Client: My target is a cysteinyl-tRNA ligase anticodon binding domain-containing protein from Candidatus Magasanikbacteria: MNKIKEKNISPIAYRFFLLQTHYRKQLNFSWEALEAAQNGLKKLQNKVLKLKNENEKIETKKIQADFLKIINDDLNMPEALALIWEAFKDQTIDYNTIIKFDTVLGLDLDQVQEKNIKIPTEVLSLLDQRKTAREKENWSESDRLRDEIKALGFVIKDTSEGQKIF

My starting design is an 82-residue minibinder: SPSPAERARSVLDSLADAVIDGDAERAQRLIDRLNALDPEALSSIDKTDLIYGLIYVGVALPEDSPAVRSARRRLKRAIAQQ

Computed backbone of the complex, before any changes:
Amino acid sequence: MNKIKEKNISPIAYRFFLLQTHYRKQLNFSWEALEAAQNGLKKLQNKVLKLKNENEKIETKKIQADFLKIINDDLNMPEALALIWEAFKDQTIDYNTIIKFDTVLGLDLDQVQEKNIKIPTEVLSLLDQRKTAREKENWSESDRLRDEIKALGFVIKDTSEGQKIF
Amino acid sequence: SPSPAERARSVLDSLADAVIDGDAERAQRLIDRLNALDPEALSSIDKTDLIYGLIYVGVALPEDSPAVRSARRRLKRAIAQQ
Repeated sequence: MNKIKEKNISPIAYRFFLLQTHYRKQLNFSWEALEAAQNGLKKLQNKVLKLKNENEKIETKKIQADFLKIINDDLNMPEALALIWEAFKDQTIDYNTIIKFDTVLGLDLDQVQEKNIKIPTEVLSLLDQRKTAREKENWSESDRLRDEIKALGFVIKDTSEGQKIF
Repeated sequence: SPSPAERARSVLDSLADAVIDGDAERAQRLIDRLNALDPEALSSIDKTDLIYGLIYVGVALPEDSPAVRSARRRLKRAIAQQ
């Protein structure tokens, strides 16, 4: 356990690792399992950020009822996580719902920020070009640059405060 | 002097540190302190912090013991009251 600090594993990643096994069961620690949990947390954080940026509201009463039933079954966190991953796969969850679940999971999912994403210089240059295209009302160039940025793994949202990248 | 809630939060934070450090002896002392707290001290602690307290108590010692069972019972009761 002392090596958690030495390997730069975040406390939240350690929390996510602990949720993989029911608290009444023996936890089998390995550095491989802890690193897998950190990678899984990053994937979860990216999915939550995508929900936040898309900001679509959907009906989620069923998954909320299912989550509550699972939590009320002696804090069955592994099954709660399984429900969440299935909901992302099936697109049956929205941002407000995952944040509500996080009041139990304690993974600071509302703290995931696009500002913490390292943006390559190439992408920043494309963003500047797109801003100029939009100022000149060159919408075809704006769309081409959005597609080029998406091909590099980033998503743009146009807001009243300007373009935001994810 | 610290309030009962402040003492409870400090014990839970310290227990997390002891578990992360692998310091079983310190974790045992902190579990004993948790069991000595006024039961009402846990009522104002965030549900998430209580849940992780419940988890850390079970990680802290290699064997289930009366102190661990007592701490789990206290934390579960406080969680249920949220």

Where does it sit?

Consultant: Binder helices 1, 4 and 5 meet a largely hydrophobic patch including the target's Y14, L18, Y23 and L75, alongside its charged R15, R24 and D74. Every structure and binding outcome here is computed rather than measured.

Client: Trial 1 makes D49N and K76F. Binder D49 forms a salt bridge with target R15; binder K76 forms one with target D74 and hydrogen-bonds to target Y23. Should I prioritize these edits?

Consultant: No, predicted binding falls sharply, so the start remains our working design. No reliable pose emerges, plausibly because both salt bridges are removed.

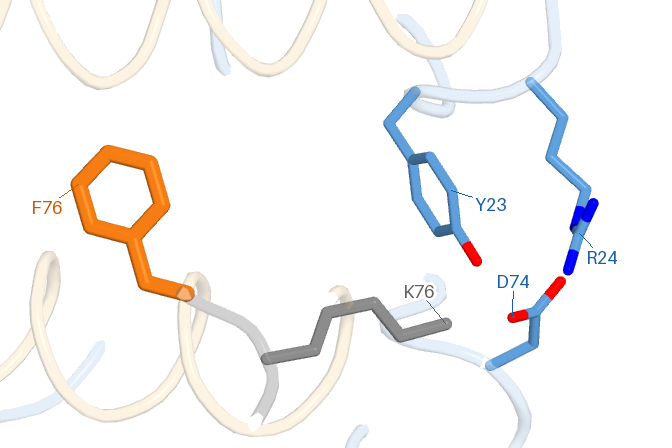
K76F beside target Y23, R24 and D74, with the old side chain gray, the new one orange and target residues blue. These views use one predicted model apiece and draw its polar contacts as dashes; a bond that most other predictions lack is treated as absent in the text.

Client: Trial 2 pairs I20K with K76V. Binder I20 rests against target I4 and Y14. Could this weaken the interaction?

Consultant: Yes, it is predicted to weaken it greatly, leaving the pose uncertain. A charge in a hydrophobic contact and the loss of binder K76's polar bonds could each be responsible.

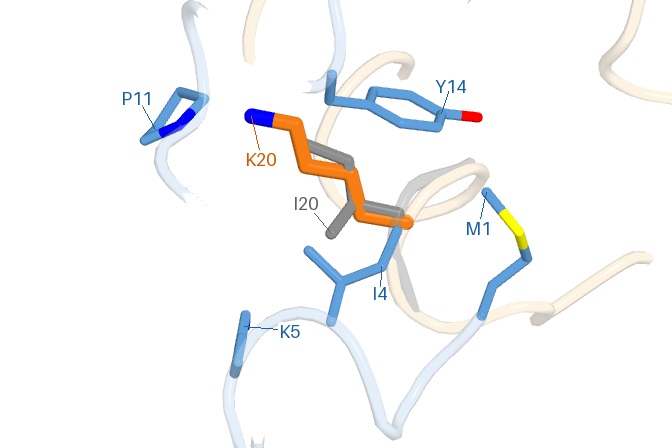
I20K, overlaid on the earlier pose, near target I4, K5 and Y14.

Client: In trial 3, do I51E and I79K make a weaker binder? The first isoleucine nestles against target L75, M77 and V104; the second grazes L75.

Consultant: Yes, far weaker in the prediction, with no dependable placement. That nonpolar patch probably offers little to compensate for burying a charge.

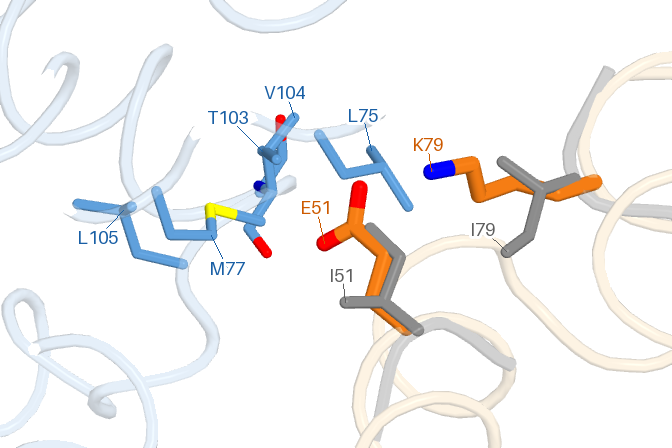
I51E and I79K, overlaid on the earlier pose, near target L75, M77 and V104.

Client: Trial 4 makes G22A, in a loop skimming target M1 and N2, and V59I, where helix 4 brushes target Y14, L18 and L27. Is it a priority?

Consultant: No, computed binding drops steeply. Both side chains grow, so crowding is possible, but there is no trustworthy pose to explain the loss.

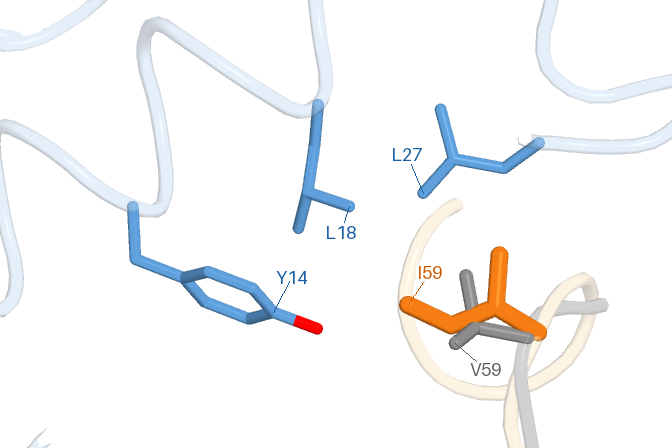
V59I, overlaid on the earlier pose, near target Y14, L18 and L27.

Client: Trial 5 makes V19A and Y56F. The valine grazes target Y14, while the tyrosine lies against target Y14 and L18. Could binding suffer?

Consultant: Unlikely; it is predicted to stay similar, and the working design stands. Binder A19 has no stable contact, while F56 keeps both partners, suggesting the tyrosine's hydroxyl adds little.

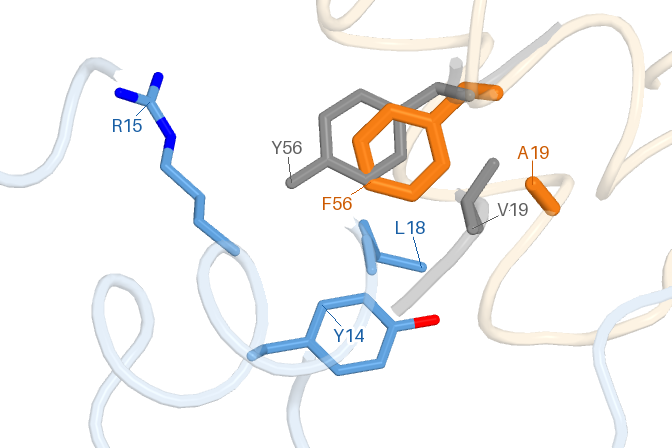
Y56F and V19A with target Y14, R15 and L18.

Client: Trial 6 combines Y52F and K76R. Binder Y52 touches target R15, L19 and L105, hydrogen-bonding to the L105 backbone. Is this a weaker binder?

Consultant: Yes, much weaker as modelled, with no convincing pose. Phenylalanine cannot make that hydrogen bond, and arginine may fit differently despite keeping the charge.

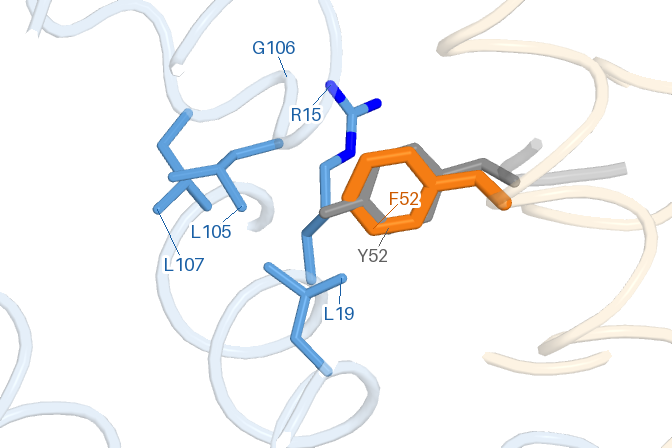
Y52F with target R15, L19 and L105.

Client: Trial 7 makes T48L and I55V in helix 4. The threonine hydrogen-bonds to the target's T103 backbone and touches its G106; the isoleucine meets target L18. Should I favor this pair?

Consultant: No, expected binding falls heavily, and the pose is unresolved. Leucine lacks the hydroxyl and valine has less reach; either might matter.

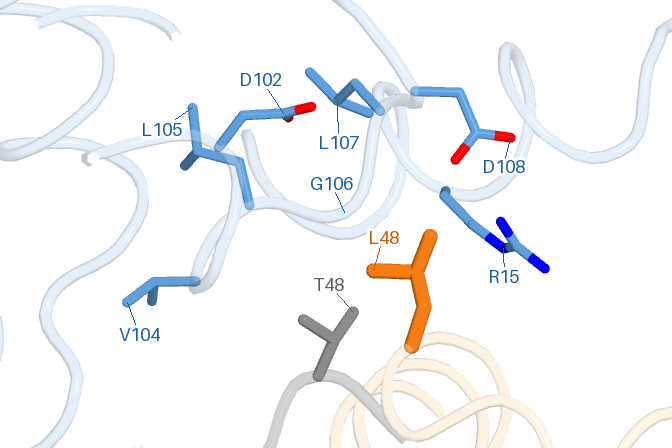
T48L with target V104, L105 and G106.

Client: Trial 8 makes R72H and K76L in helix 5. Both original residues hydrogen-bond to target Y23 and sit near the similarly charged target R24. Could this weaken binding?

Consultant: Yes, severely, according to the prediction, which settles on no pose. Losing the polar bonds may outweigh any relief from repulsion.

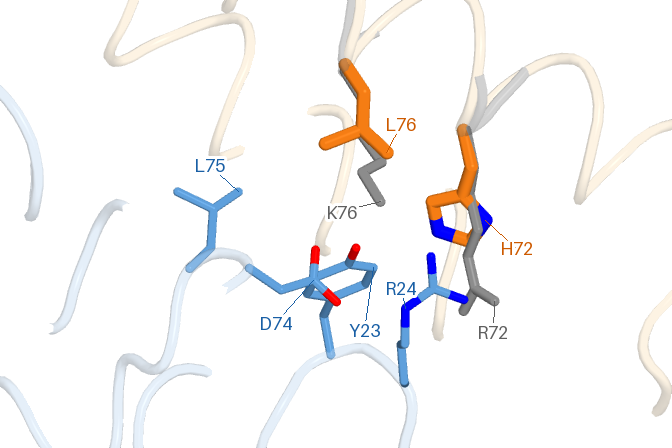
K76L and R72H, overlaid on the earlier pose, near target Y23, R24 and D74.

Client: Trial 9 makes Y56E, at the contact with target Y14 and L18, and E63H, at a loop position without a steady partner. Might you tell me if this binder is weaker?

Consultant: Not weaker; predicted to be far stronger, in fact, and it becomes the working design. Binder E56 still lies against both residues and adds a hydrogen bond to target Y14. Its carbon stem probably preserves packing while its carboxylate accepts that bond, though contacts shift elsewhere and neither edit is tested alone.

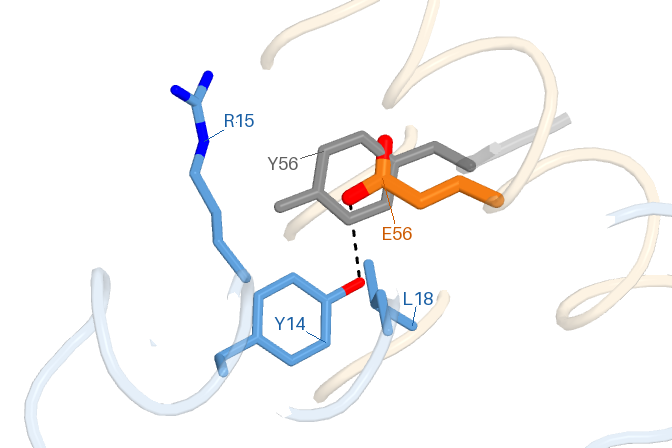
Y56E with target Y14, R15 and L18.

Client: Trial 10 changes that glutamate with E56D and adds I51L, where isoleucine touches target L75 and M77. Should I prioritize it?

Consultant: No, predicted binding plunges, and no credible pose remains. Aspartate may be too short to both pack and bond with target Y14, or leucine's branching may fit poorly.

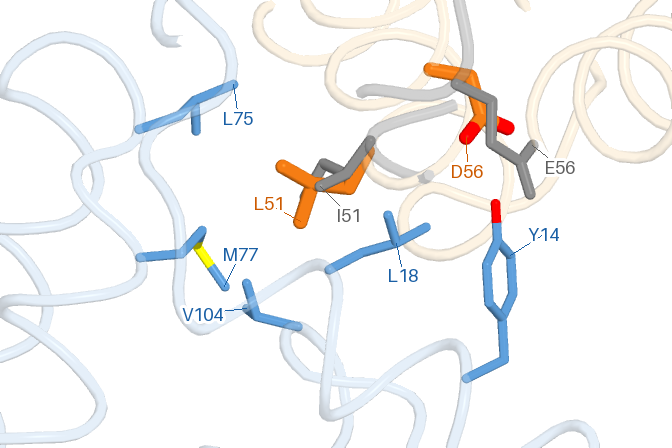
I51L and E56D with target Y14, L18, L75 and M77.

Client: Trial 11 makes A16M, where alanine grazes target Y14, and K76A, replacing the partner of target Y23 and D74. Could the interaction weaken?

Consultant: Yes, a large loss is predicted. The binder shifts: its A76 meets target L75, its M16 finds no steady partner, and its I20 leaves target I4 and Y14. Every replacement of binder K76 so far accompanies a large loss, suggesting an anchoring role, although each comes with another edit.

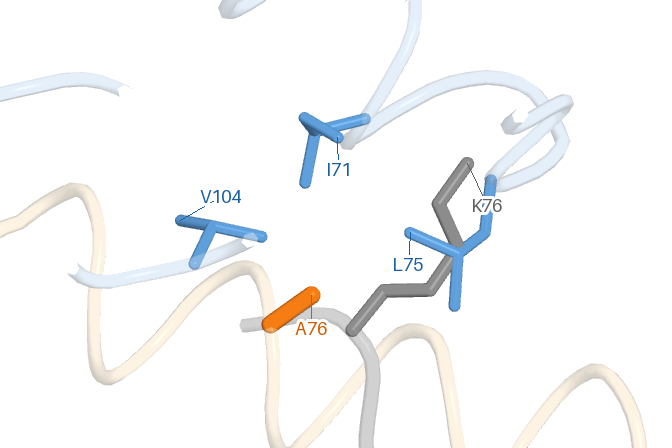
K76A, with the old binder overlaid on the new pose, near target I71, L75 and V104.

Client: Trial 12 makes V19I and L54V, whose old side chains contact target Y14 and Y23, respectively. Does that give a weaker binder?

Consultant: No, a stronger one in the prediction, and both edits carry forward. Binder V54 touches target Y23 and L75, while binder I19 only brushes target Y14 and L27. Its neighbor I20 gains target F29 and W31, so better seating of helix 1 may explain the gain.

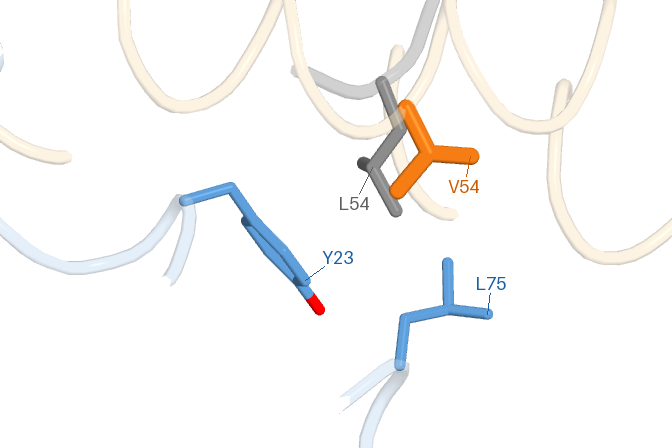
L54V with target Y23 and L75.

Client: Trial 13 pairs Y52F with V59A. The tyrosine bonds to the target's L105 backbone, and the valine now contacts target Y23 and L27. Is this worth prioritizing?

Consultant: No, modelled binding falls sharply. Binder F52 keeps its packing but loses the hydrogen bond, and binder A59 retains only target L27. Both trials containing Y52F fare badly, which points to the hydroxyl without isolating it.

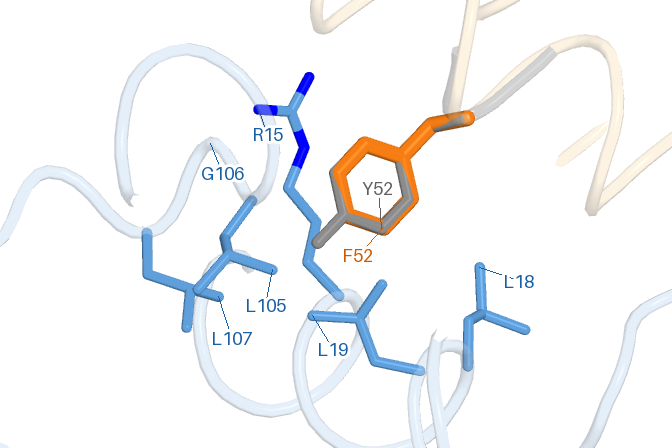
Y52F with target R15, L18, L19 and L105.

Client: Trial 14 makes V54L and I55Q. The valine touches target Y23 and L75, the isoleucine target L18 and Y23. Could these weaken the interaction?

Consultant: Unlikely; expected binding is about the same, so the working design stays. Both new residues keep only target Y23, but the glutamine hydrogen-bonds to its backbone, perhaps offsetting lost packing.

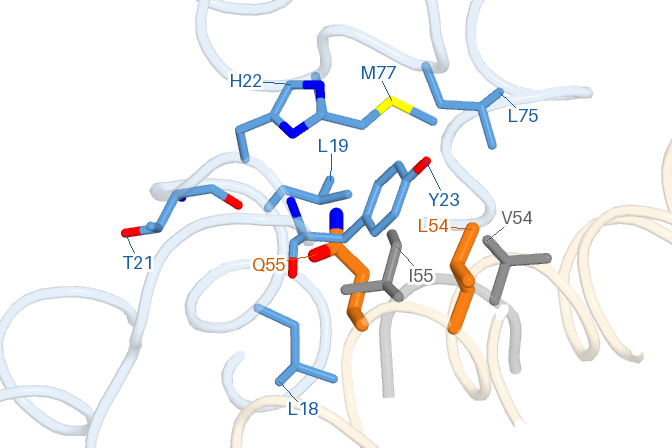
I55Q and V54L with target L18, Y23 and L75.

Client: Trial 15 pairs V54L with V59G, replacing the valine against target Y23 and L27. I wonder whether this binder is weaker.

Consultant: Stronger, in fact, as computed, and both edits join the working design. Binder L54 keeps target Y23, binder G59 skims target K25, Q26 and L27, and binder I19 gains target L27 and F29. Glycine may accommodate that target loop, but smaller is not clearly better, since V59A accompanies a loss in trial 13.

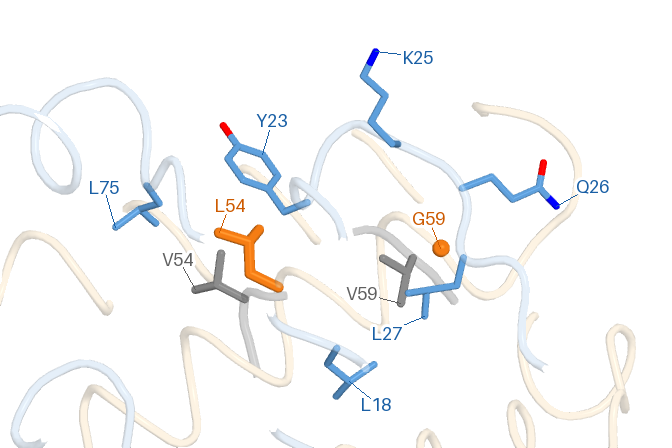
V59G and V54L with target Y23, K25, Q26 and L27.

Client: Trial 16 makes A16G, where alanine now rests on target Y14, and L61M, in a loop grazing target Q26. Should I prioritize it?

Consultant: No particular reason; predicted binding is essentially unchanged, and neither edit is kept. Each new residue lightly touches the same partner, suggesting these side chains contribute little.

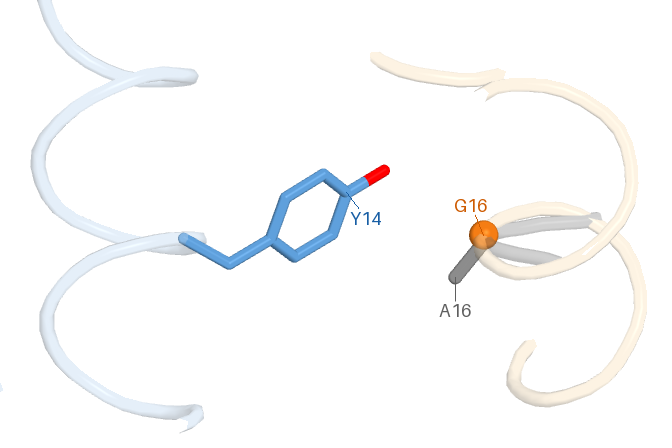
A16G with target Y14.

Client: Trial 17 makes L54Q and E56N. The leucine contacts target Y23; the glutamate meets target L18 and both packs and bonds with target Y14. Could binding weaken?

Consultant: Yes, greatly, by the prediction, so both edits are dropped. Binder Q54 still meets target Y23, and binder N56 keeps the hydrogen bond to target Y14 but stops packing against it. Binder K76 also loses target Y23. The bond to Y14 apparently is not sufficient, though either edit could be responsible.

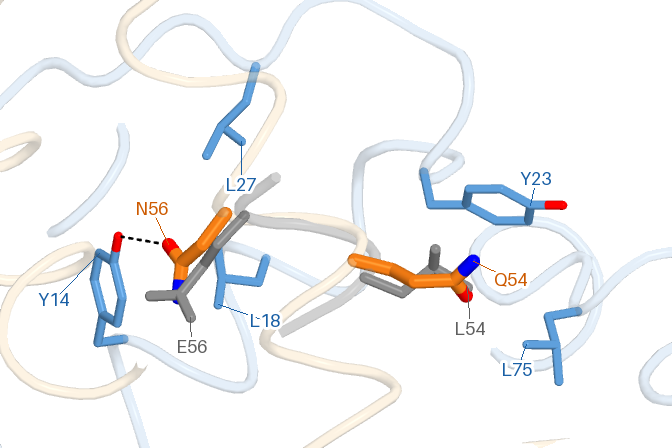
E56N and L54Q with target Y14, L18 and Y23.

Client: Trial 18 makes D46S, at a loop position with no stable contact, and R72E, where arginine lies against target Y23 and near target R24. Is the result a weaker binder?

Consultant: No, it is predicted to be stronger, and both edits are kept. Binder E72 touches both residues and forms a salt bridge with target R24, as does binder D64. Binder G59 gains a backbone-to-backbone hydrogen bond with target L27. Turning repulsion into attraction is the likely reason, although D46S may contribute.

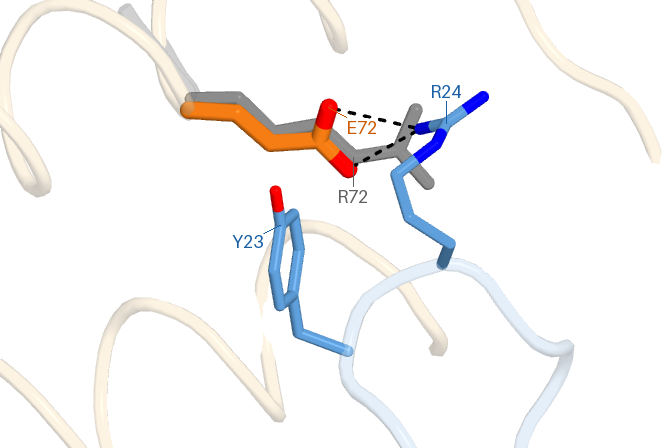
R72E with target Y23 and R24.

Client: Which design is best overall?

Consultant: This working design, carrying V19I, D46S, Y56E, V59G, E63H and R72E. It is predicted to bind far better than the start, with a confidently modelled interface: SPSPAERARSVLDSLADAIIDGDAERAQRLIDRLNALDPEALSSISKTDLIYGLIEVGGALPHDSPAVRSAERRLKRAIAQQ

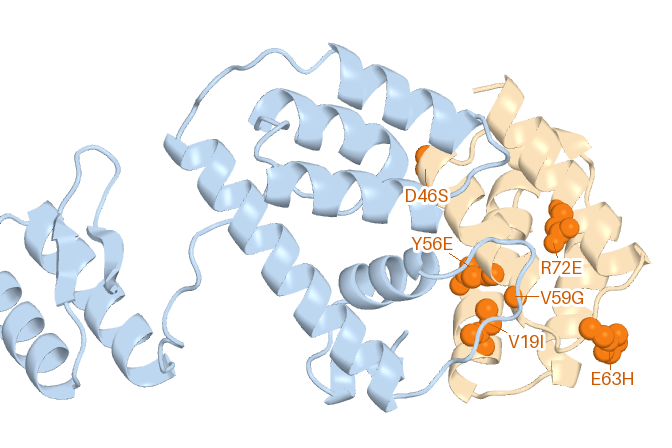
The whole final complex, with the target pale blue, the binder pale orange and side chains that differ from the start as orange spheres.

Client: What does this target want from a binder?

Consultant: The predictions favor hydrophobic packing combined with well-placed polar groups. On binder helix 4, that means Y52 bonding to the target's L105 backbone, E56 packing and bonding with target Y14, and nonpolar I51 and L54 against target L75 and Y23. Binder T48 and D49 supply polar links, G59 allows a backbone contact with target L27, and position 55 appears to accept isoleucine or glutamine.

On the other helices, they favor a hydrophobic I20 against the target's I4, Y14, F29 and W31, an acid at binder position 72 facing target R24, and lysine at 76 for target Y23 and D74.

They argue against charges at binder positions 20 and 51, removing the hydroxyl at 52, shortening the glutamate at 56, or replacing K76. Because the edits come in pairs, each preference remains an inference.